# Nanobody design against SdhE

The target is FAD assembly factor SdhE from Rhodosalinus sediminis.

Target sequence: MRSMRRGTKEMDVILMRYFEAEGASLDAAALDQYEALLEEGDTDLYAWISGQTPPPERHAEAVAAIQALLPSTE

Starting nanobody, numbered sequentially along the chain: QVQLVESGGGSAQPGGSLRLSCAVSGSTSNIHYMGWFRQAPGKQRELVARIRTYNGRTNYADSVKGRFTISRDNGWNTVYLQSNSLKPEDSAVYYCNVRKLIPGELRTYDYWGQGTQVTVSS

The predicted pose of the binder on its target:
């Protein structure tokens, strides 16, 4: 299990930025997908969104949308 | 890593068309976006068009919507920008861009081509 500080806090920030940026424009299906993703464990979310592990097909679209908001190192 | 080679730039008349190509090679795993940016003298580099590799979803700058179309080949080895109805304000160096996920981190890394000049006469 990754430490709470590394996995949970960074993840909360990314998810909050996604919801603030896109939340009002999500249709009902996209909101359902986002809510289903939030039911998954933080370790799995981190691995998928960071690109360490590919997400399951049911979450692929939501994960890709969140990845679009990840900051660039350049 | 990733090598990007642009082609298809050149001169055009107002109202004309150019098709830009970007050959993508090397380590292509974890590529999240491919796209085109441009930079005119004295201005900041700006997004022109981007395509998400996962589902093909596209984003365009407002200034090019309806005139420019981003596309790719089936293998994601080449990304294209069909640039129609060209205007003098489209004159710029156009850069191919690939954005990769950094595995295990909540951040990405951008790769850039050397650029290709597009010049639309005034």

All structures and binding effects described here are computed predictions, not measurements.

## Step 1

Leu101Met, Gly104Asn and Leu106Ala alter the binder's CDR3 loop. The starting design has no reliable placement on the target, so the old residues have no assignable contacts. The calculation disfavors the edits. The variant cannot be placed either, leaving no structural explanation.

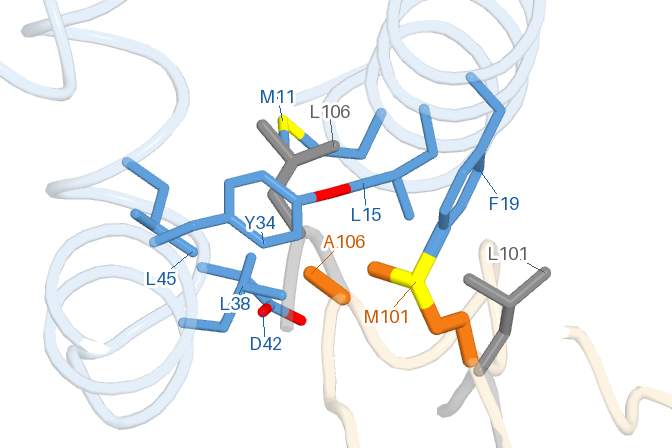
Leu106Ala and Leu101Met near target Met11, Leu15 and Leu38, with the old binder overlaid on the new pose (old side chains gray, new orange, target blue). Dashes in these pictures mark polar contacts in a single prediction; only those that persist from model to model count as bonds in the text.

## Step 2

Tyr33Arg in CDR1, Tyr54Phe in CDR2 and Glu105Phe in CDR3 replace starting residues with no established partners. The modelled interaction gets weaker, and the pose remains too uncertain to say why.

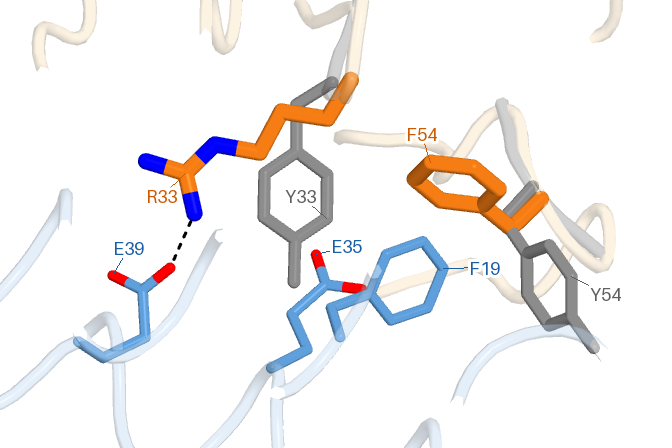
Tyr54Phe and Tyr33Arg near target Phe19, Glu35 and Glu39, with the old binder overlaid on the new pose.

## Step 3

Tyr54Asp trades a CDR2 aromatic ring, still without defined contacts, for a short acid. This edit is disfavored by the calculation. No dependable pose emerges, and the starting sequence remains the best design so far.

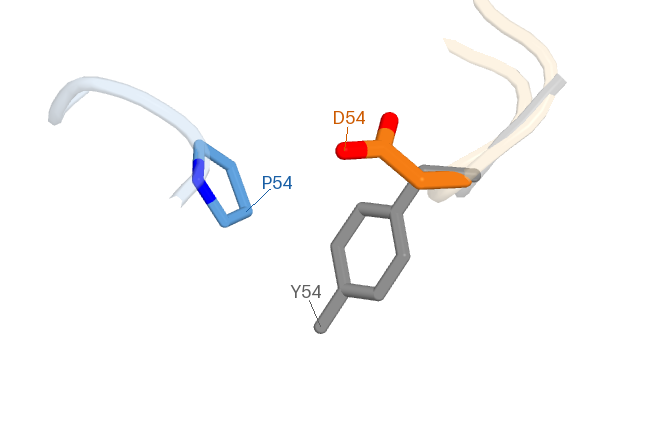
Tyr54Asp near target Pro54, with the old binder overlaid on the new pose.

## Step 4

His32Val replaces a polar CDR1 ring, whose contacts are likewise unknown, with a small branched hydrocarbon. The modelled interaction gets much stronger, and the edit is carried forward. The binder now adopts a well-defined pose, with Val32 against Gln67 in a target helix. A compact nonpolar group may fit this surface better than histidine, although one contact hardly explains so large a change.

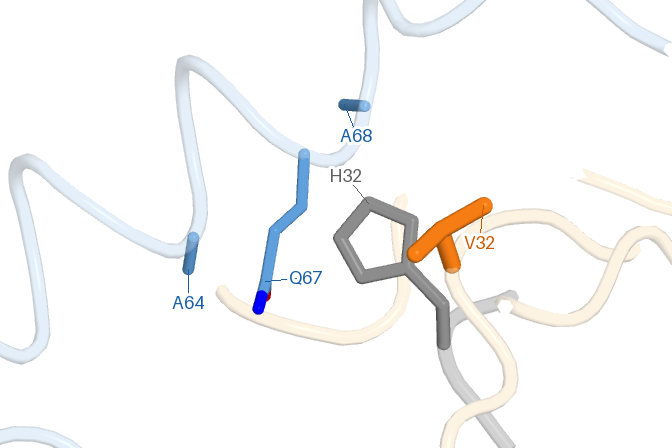
His32Val beside target Ala64, Gln67 and Ala68.

## Step 5

Leu101Phe, Glu105Asp and Tyr109Glu all fall in CDR3. Leu101 rests on target Gln67, Glu105 grazes target Tyr46 and Ser50, and Tyr109 packs against and hydrogen-bonds to target Glu74.

The calculation disfavors the set. Phe101 adds contacts with target Ser50, Gly51 and Leu70, but Asp105 has no steady partner and Glu109 only brushes target Thr73. Other contacts rearrange, and binder Gly104 loses its hydrogen bonds to target Tyr46 and Gln52. The bulkier ring may displace the loop, while Glu109 may be repelled by target Glu74.

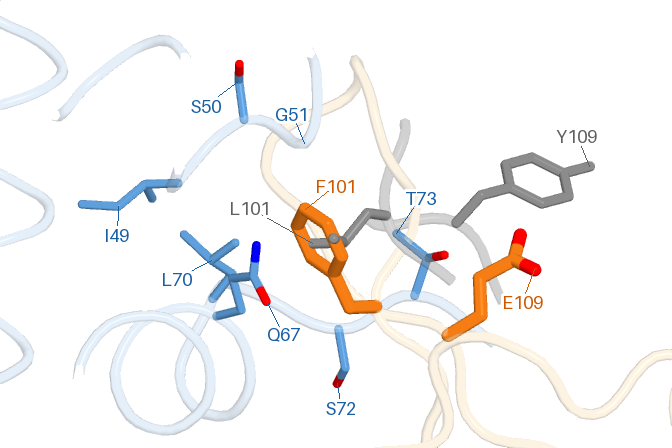
Leu101Phe and Tyr109Glu with target Ser50, Gln67, Leu70 and Thr73.

## Step 6

Arg52Lys in CDR2 accompanies Ile102Phe and Arg107Gly in CDR3. Arg52 lightly touches target Glu22, Ile102 skims target Ser50 and Thr73, and Arg107 lies against Thr73.

The modelled interaction becomes much weaker, and the pose is no longer reliable. Glycine removes the side chain at 107 and may loosen the loop, but the other edits could also be responsible.

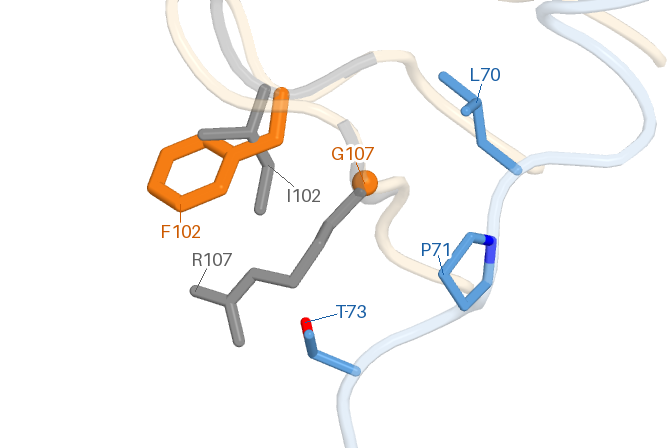
Arg107Gly and Ile102Phe near target Leu70, Pro71 and Thr73.

## Step 7

Leu101Ser, Pro103Leu and Thr108Val change CDR3. Leu101 contacts target Gln67, and Pro103 lies at the edge of target Ser50, Gly51 and Gln52. Thr108 pairs backbone to backbone with target Pro71 and Thr73, and also hydrogen-bonds to the backbone of Pro71 and Ser72.

The combination is strongly disfavored by the calculation, and no clear pose survives. Valine has threonine's shape but lacks its hydroxyl, so lost hydrogen bonds are a plausible cause. Losing leucine's packing and proline's rigidity may contribute.

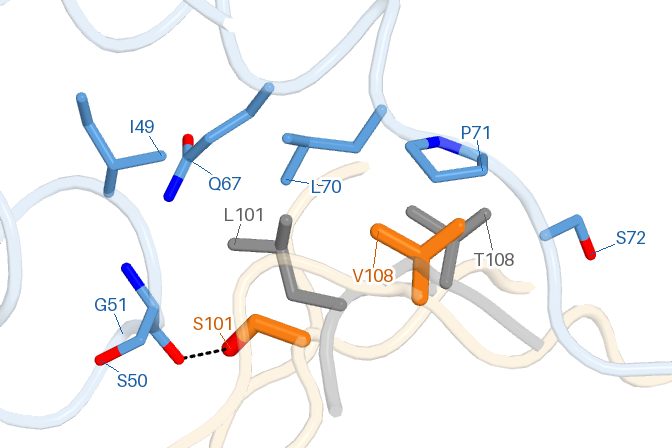
Thr108Val and Leu101Ser near target Gln67, Leu70, Pro71 and Ser72.

## Step 8

Gly56Ser changes a CDR2 residue with no steady target contact. Tyr109His and Asp110Pro change CDR3 residues that hydrogen-bond to target Glu74 and Ser72, respectively.

The modelled interaction gets stronger, making this the best design so far. His109 hydrogen-bonds to target Thr73 and Pro110 packs against Glu74, while Ser56 stays uninvolved. Binder Gly104 and Thr108 give up bonds to the backbone of target Ser50 and Ser72, respectively. Proline may stiffen the loop and removes a negative charge near the target's acidic end, though its effect is not isolated.

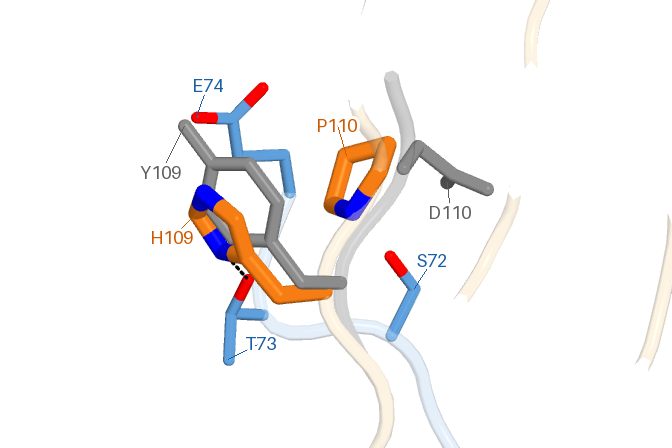
Tyr109His and Asp110Pro beside target Ser72, Thr73 and Glu74.

## Step 9

Tyr54His shrinks the CDR2 ring that lies on the target's helical Ala64 and Ala65. The modelled interaction is essentially unchanged, and the edit is not kept. His54 covers the same two alanines, suggesting that either ring serves on this shallow surface.

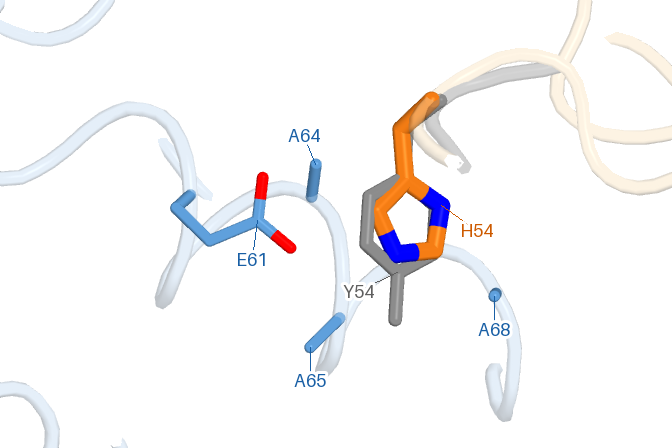
Tyr54His beside target Glu61, Ala64, Ala65 and Ala68.

## Step 10

Tyr33Phe, Tyr54Asn and Pro110Lys span all three CDRs. Tyr33 packs on target Ala68 and hydrogen-bonds to its backbone, Tyr54 covers target Ala64 and Ala65, and Pro110 meets target Glu74.

A weaker modelled interaction results. Phe33 keeps the packing but loses the hydrogen bond, and Asn54 reaches only Ala64. Lys110 contacts target Ser72 and forms a salt bridge with Glu74. Such a charge pair at a flexible chain end may be worth too little to offset the other changes.

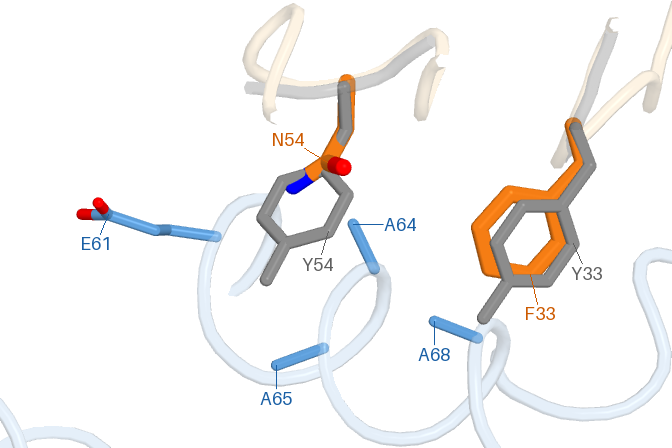
Tyr54Asn and Tyr33Phe beside target Ala64, Ala65 and Ala68.

## Step 11

Arg99Lys, Leu106Arg and Thr108Pro alter CDR3. Arg99 hydrogen-bonds to the backbone of target Leu70 and rests on Ser72. Leu106 nestles among the target's helical Glu10, Met11, Ile14, Tyr46, Ile49 and Ser50, while Thr108 bonds to target Pro71 and Thr73.

The calculation strongly disfavors these edits and cannot place the binder with confidence. Arginine probably suits the largely nonpolar pocket poorly, and proline at 108 has neither a hydroxyl nor a backbone NH to donate.

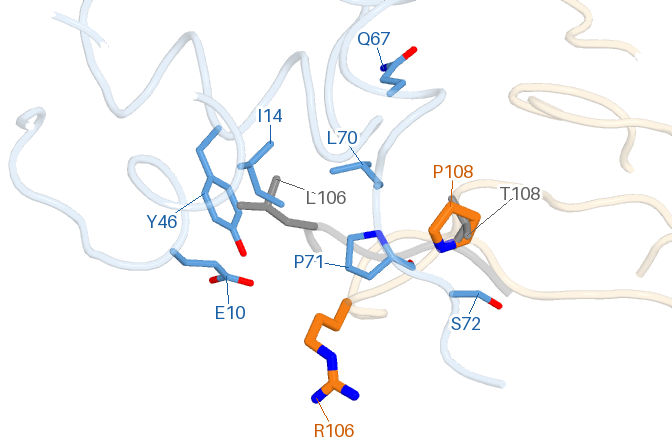
Leu106Arg and Thr108Pro near target Ile14, Tyr46 and Pro71, with the variant overlaid on the earlier design's pose.

## Step 12

Tyr54Leu, Arg107Leu and Thr108Leu introduce three leucines. Tyr54 covers target Ala64 and Ala65, Arg107 leans on target Thr73, and Thr108 hydrogen-bonds to target Pro71 and Thr73.

The modelled interaction weakens sharply, leaving no trustworthy pose. Nonpolar side chains at 107 and 108 may be a poor match for the target's polar tail, although the individual effects cannot be separated.

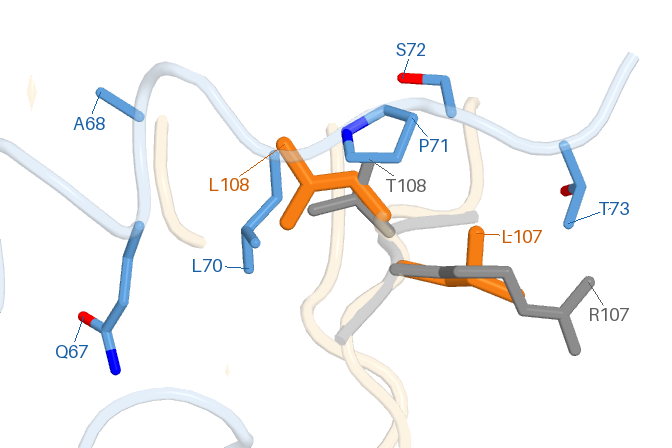
Thr108Leu and Arg107Leu near target Leu70, Pro71, Ser72 and Thr73.

## Step 13

Tyr33Leu, Tyr54His and Lys100Ser change one residue in each CDR. Tyr33 packs and hydrogen-bonds at target Ala68, Tyr54 lies on target Ala64 and Ala65, and Lys100 has no steady partner.

The calculation favors the combination, and all three edits carry forward. Leu33 only grazes Ala68, His54 contacts Ala64, and Ser100 makes no steady contact, so the edited residues' contacts do not explain the gain. Binder Thr108 newly packs against target Leu70, which may reflect a better seating of CDR3.

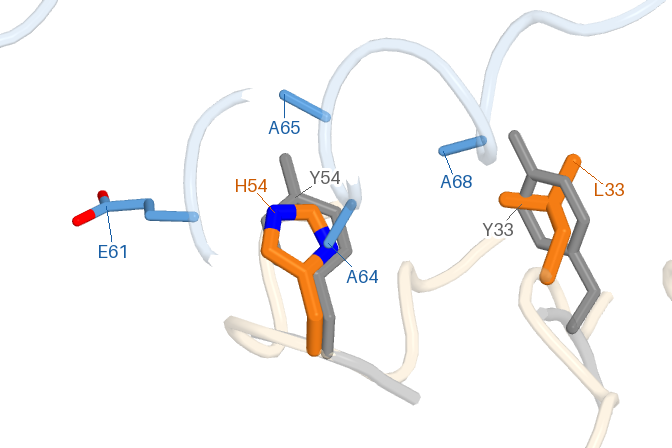
Tyr54His and Tyr33Leu beside target Ala64, Ala65 and Ala68.

## Step 14

Val32Gly in CDR1 joins Arg99His and Gly104Ser in CDR3. Val32 sits on target Gln67, and Arg99 engages target Leu70 and Ser72. The Gly104 backbone hydrogen-bonds to target Tyr46, Ser50 and Gln52.

The modelled interaction gets far weaker. Gly32 merely brushes target Ala68, His99 hardly reaches Ser72, and Ser104 bonds only to the Ser50 backbone. Binder Arg52 also loses its packing on target Ala68, and Thr108 loses a bond to target Pro71. These scattered losses probably add up.

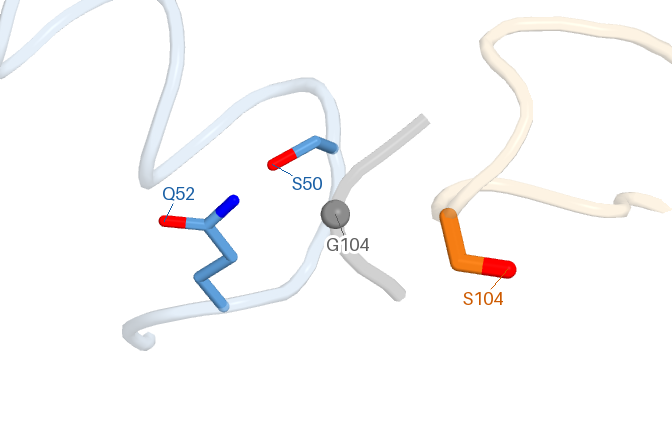
Gly104Ser beside target Ser50 and Gln52.

## Step 15

Val32Pro, Arg99His and Gly104Thr revisit those positions in the best design so far. There, Val32 contacts target Gln67, Arg99 meets Leu70 and Ser72, and Gly104 bonds to Tyr46, Ser50 and Gln52.

The calculation shows no clear preference, and the edits are not adopted. His99 again makes little contact, Thr104 bonds only to Tyr46, and Thr108 loses a bond to target Pro71. However, Pro32 packs on both Gln67 and Ala68, while binder Leu101 and Arg107 gain target Ser50 and Pro71, respectively. The added packing may balance the lost hydrogen bonds.

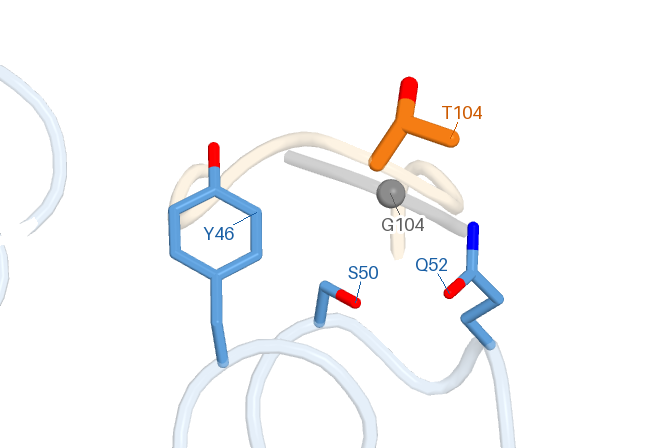
Gly104Thr beside target Tyr46, Ser50 and Gln52.

## Step 16

Arg107Pro replaces the CDR3 residue lying against target Thr73. This single edit is heavily disfavored by the calculation, and the pose becomes uncertain. Arginine's long, charged side chain may matter near the acidic tail. Proline could also distort the backbone between binder Leu106 and Thr108, both of which engage the target closely.

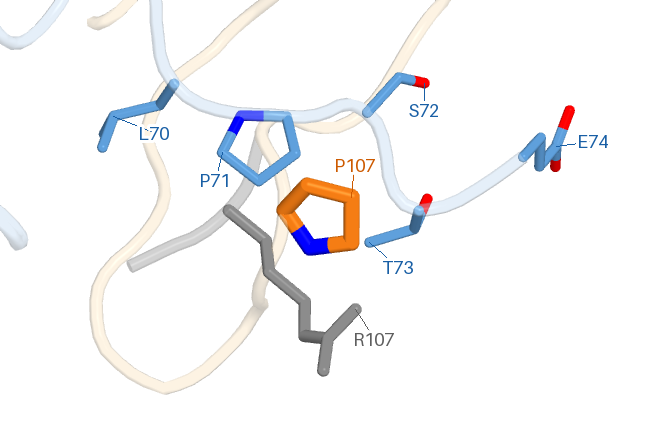
Arg107Pro near target Pro71, Thr73 and Glu74, with the variant overlaid on the earlier design's pose.

## Step 17

Gly104Ala adds a methyl group where the CDR3 backbone bonds to target Tyr46, Ser50 and Gln52. The modelled interaction gets weaker. Only the Tyr46 bond remains, suggesting that glycine's small size or conformational freedom lets the loop reach all three partners. Serine and threonine also fail to keep the full set.

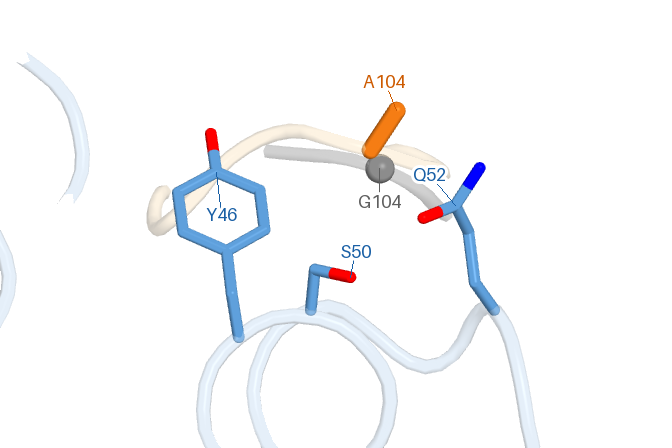
Gly104Ala beside target Tyr46, Ser50 and Gln52.

## Step 18

Arg52Ser in CDR2 is combined with Leu101Val and Gly104Thr in CDR3. Arg52 forms a salt bridge with target Glu22 and packs on Ala68. Leu101 touches target Gln67, and Gly104 bonds to target Tyr46, Ser50 and Gln52.

The calculation disfavors the set by a wide margin. Val101 adds target Ser50 and Leu70, but Ser52 has no steady contact and Thr104 only skims its former partners. Binder Arg99 and Thr108 also lose contacts along the target's tail. Since Thr104 is tolerated in step 15, the missing salt bridge or the change at 101 probably contributes.

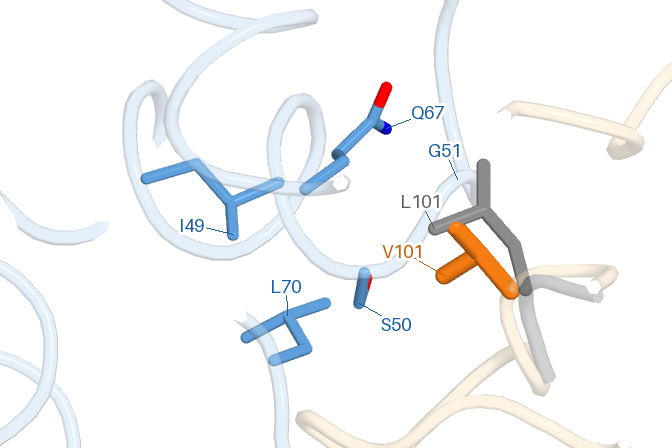
Leu101Val beside target Ser50, Gln67 and Leu70.

## Step 19

Leu33Lys, Arg57Tyr and Leu106Pro affect CDR1, CDR2 and CDR3, respectively. Leu33 grazes target Ala68, Arg57 forms a salt bridge with target Glu22, and Leu106 fills the pocket between the target's helices.

A much weaker modelled interaction follows. Lys33 gains a hydrogen bond to the Ala68 backbone, but Tyr57 has no steady partner and Pro106 touches only target Ile14 and Tyr46. Binder Val32, Thr108 and His109 each lose a contact too. The underfilled pocket and missing charge pair are the likeliest causes.

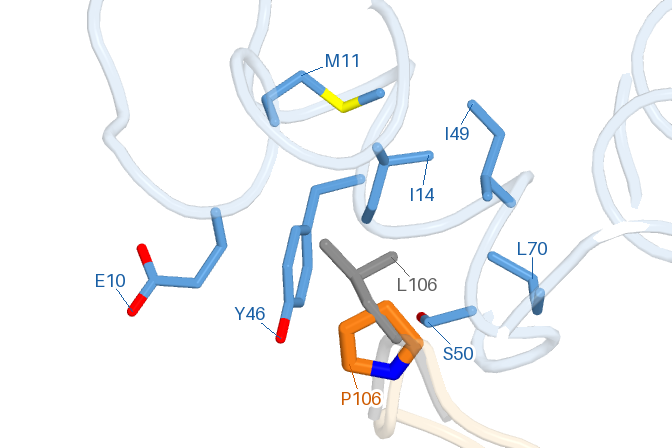
Leu106Pro among target Glu10, Met11, Ile14, Tyr46, Ile49 and Ser50.

## Final design and target preferences

The best design overall comes from step 13 and carries His32Val, Tyr33Leu, Tyr54His, Gly56Ser, Lys100Ser, Tyr109His and Asp110Pro. It has a confidently predicted interface and a much stronger modelled interaction than the starting design.

Final sequence: QVQLVESGGGSAQPGGSLRLSCAVSGSTSNIVLMGWFRQAPGKQRELVARIRTHNSRTNYADSVKGRFTISRDNGWNTVYLQSNSLKPEDSAVYYCNVRSLIPGELRTHPYWGQGTQVTVSS

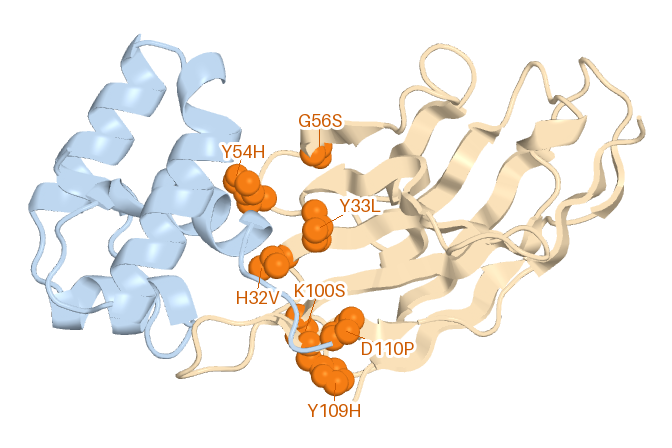
The final complex, with the target pale blue, the binder pale orange and side chains that differ from the start as orange spheres.

The predictions favor a CDR3 that combines nonpolar packing with backbone hydrogen bonds. Leu106 fills the pocket around target Met11, Ile14, Tyr46 and Ile49, and Gly104 bonds to target Tyr46, Ser50 and Gln52. Thr108 pairs with the target's tail at Pro71 and Thr73, supported by Arg99, Arg107, His109 and Pro110.

On the neighboring target helix, the calculation favors compact nonpolar binder residues, Val32 and Leu101, against Gln67, and accepts either tyrosine or histidine at 54 against Ala64. Binder Arg52 and Arg57 supply positive charge opposite target Glu22.

The predictions argue against histidine at 32, proline at 107 and alanine at 104, each of which is compared in isolation. Combined edits also caution against shrinking or charging Leu106, removing the Thr108 hydroxyl, or replacing the arginines that face target Glu22.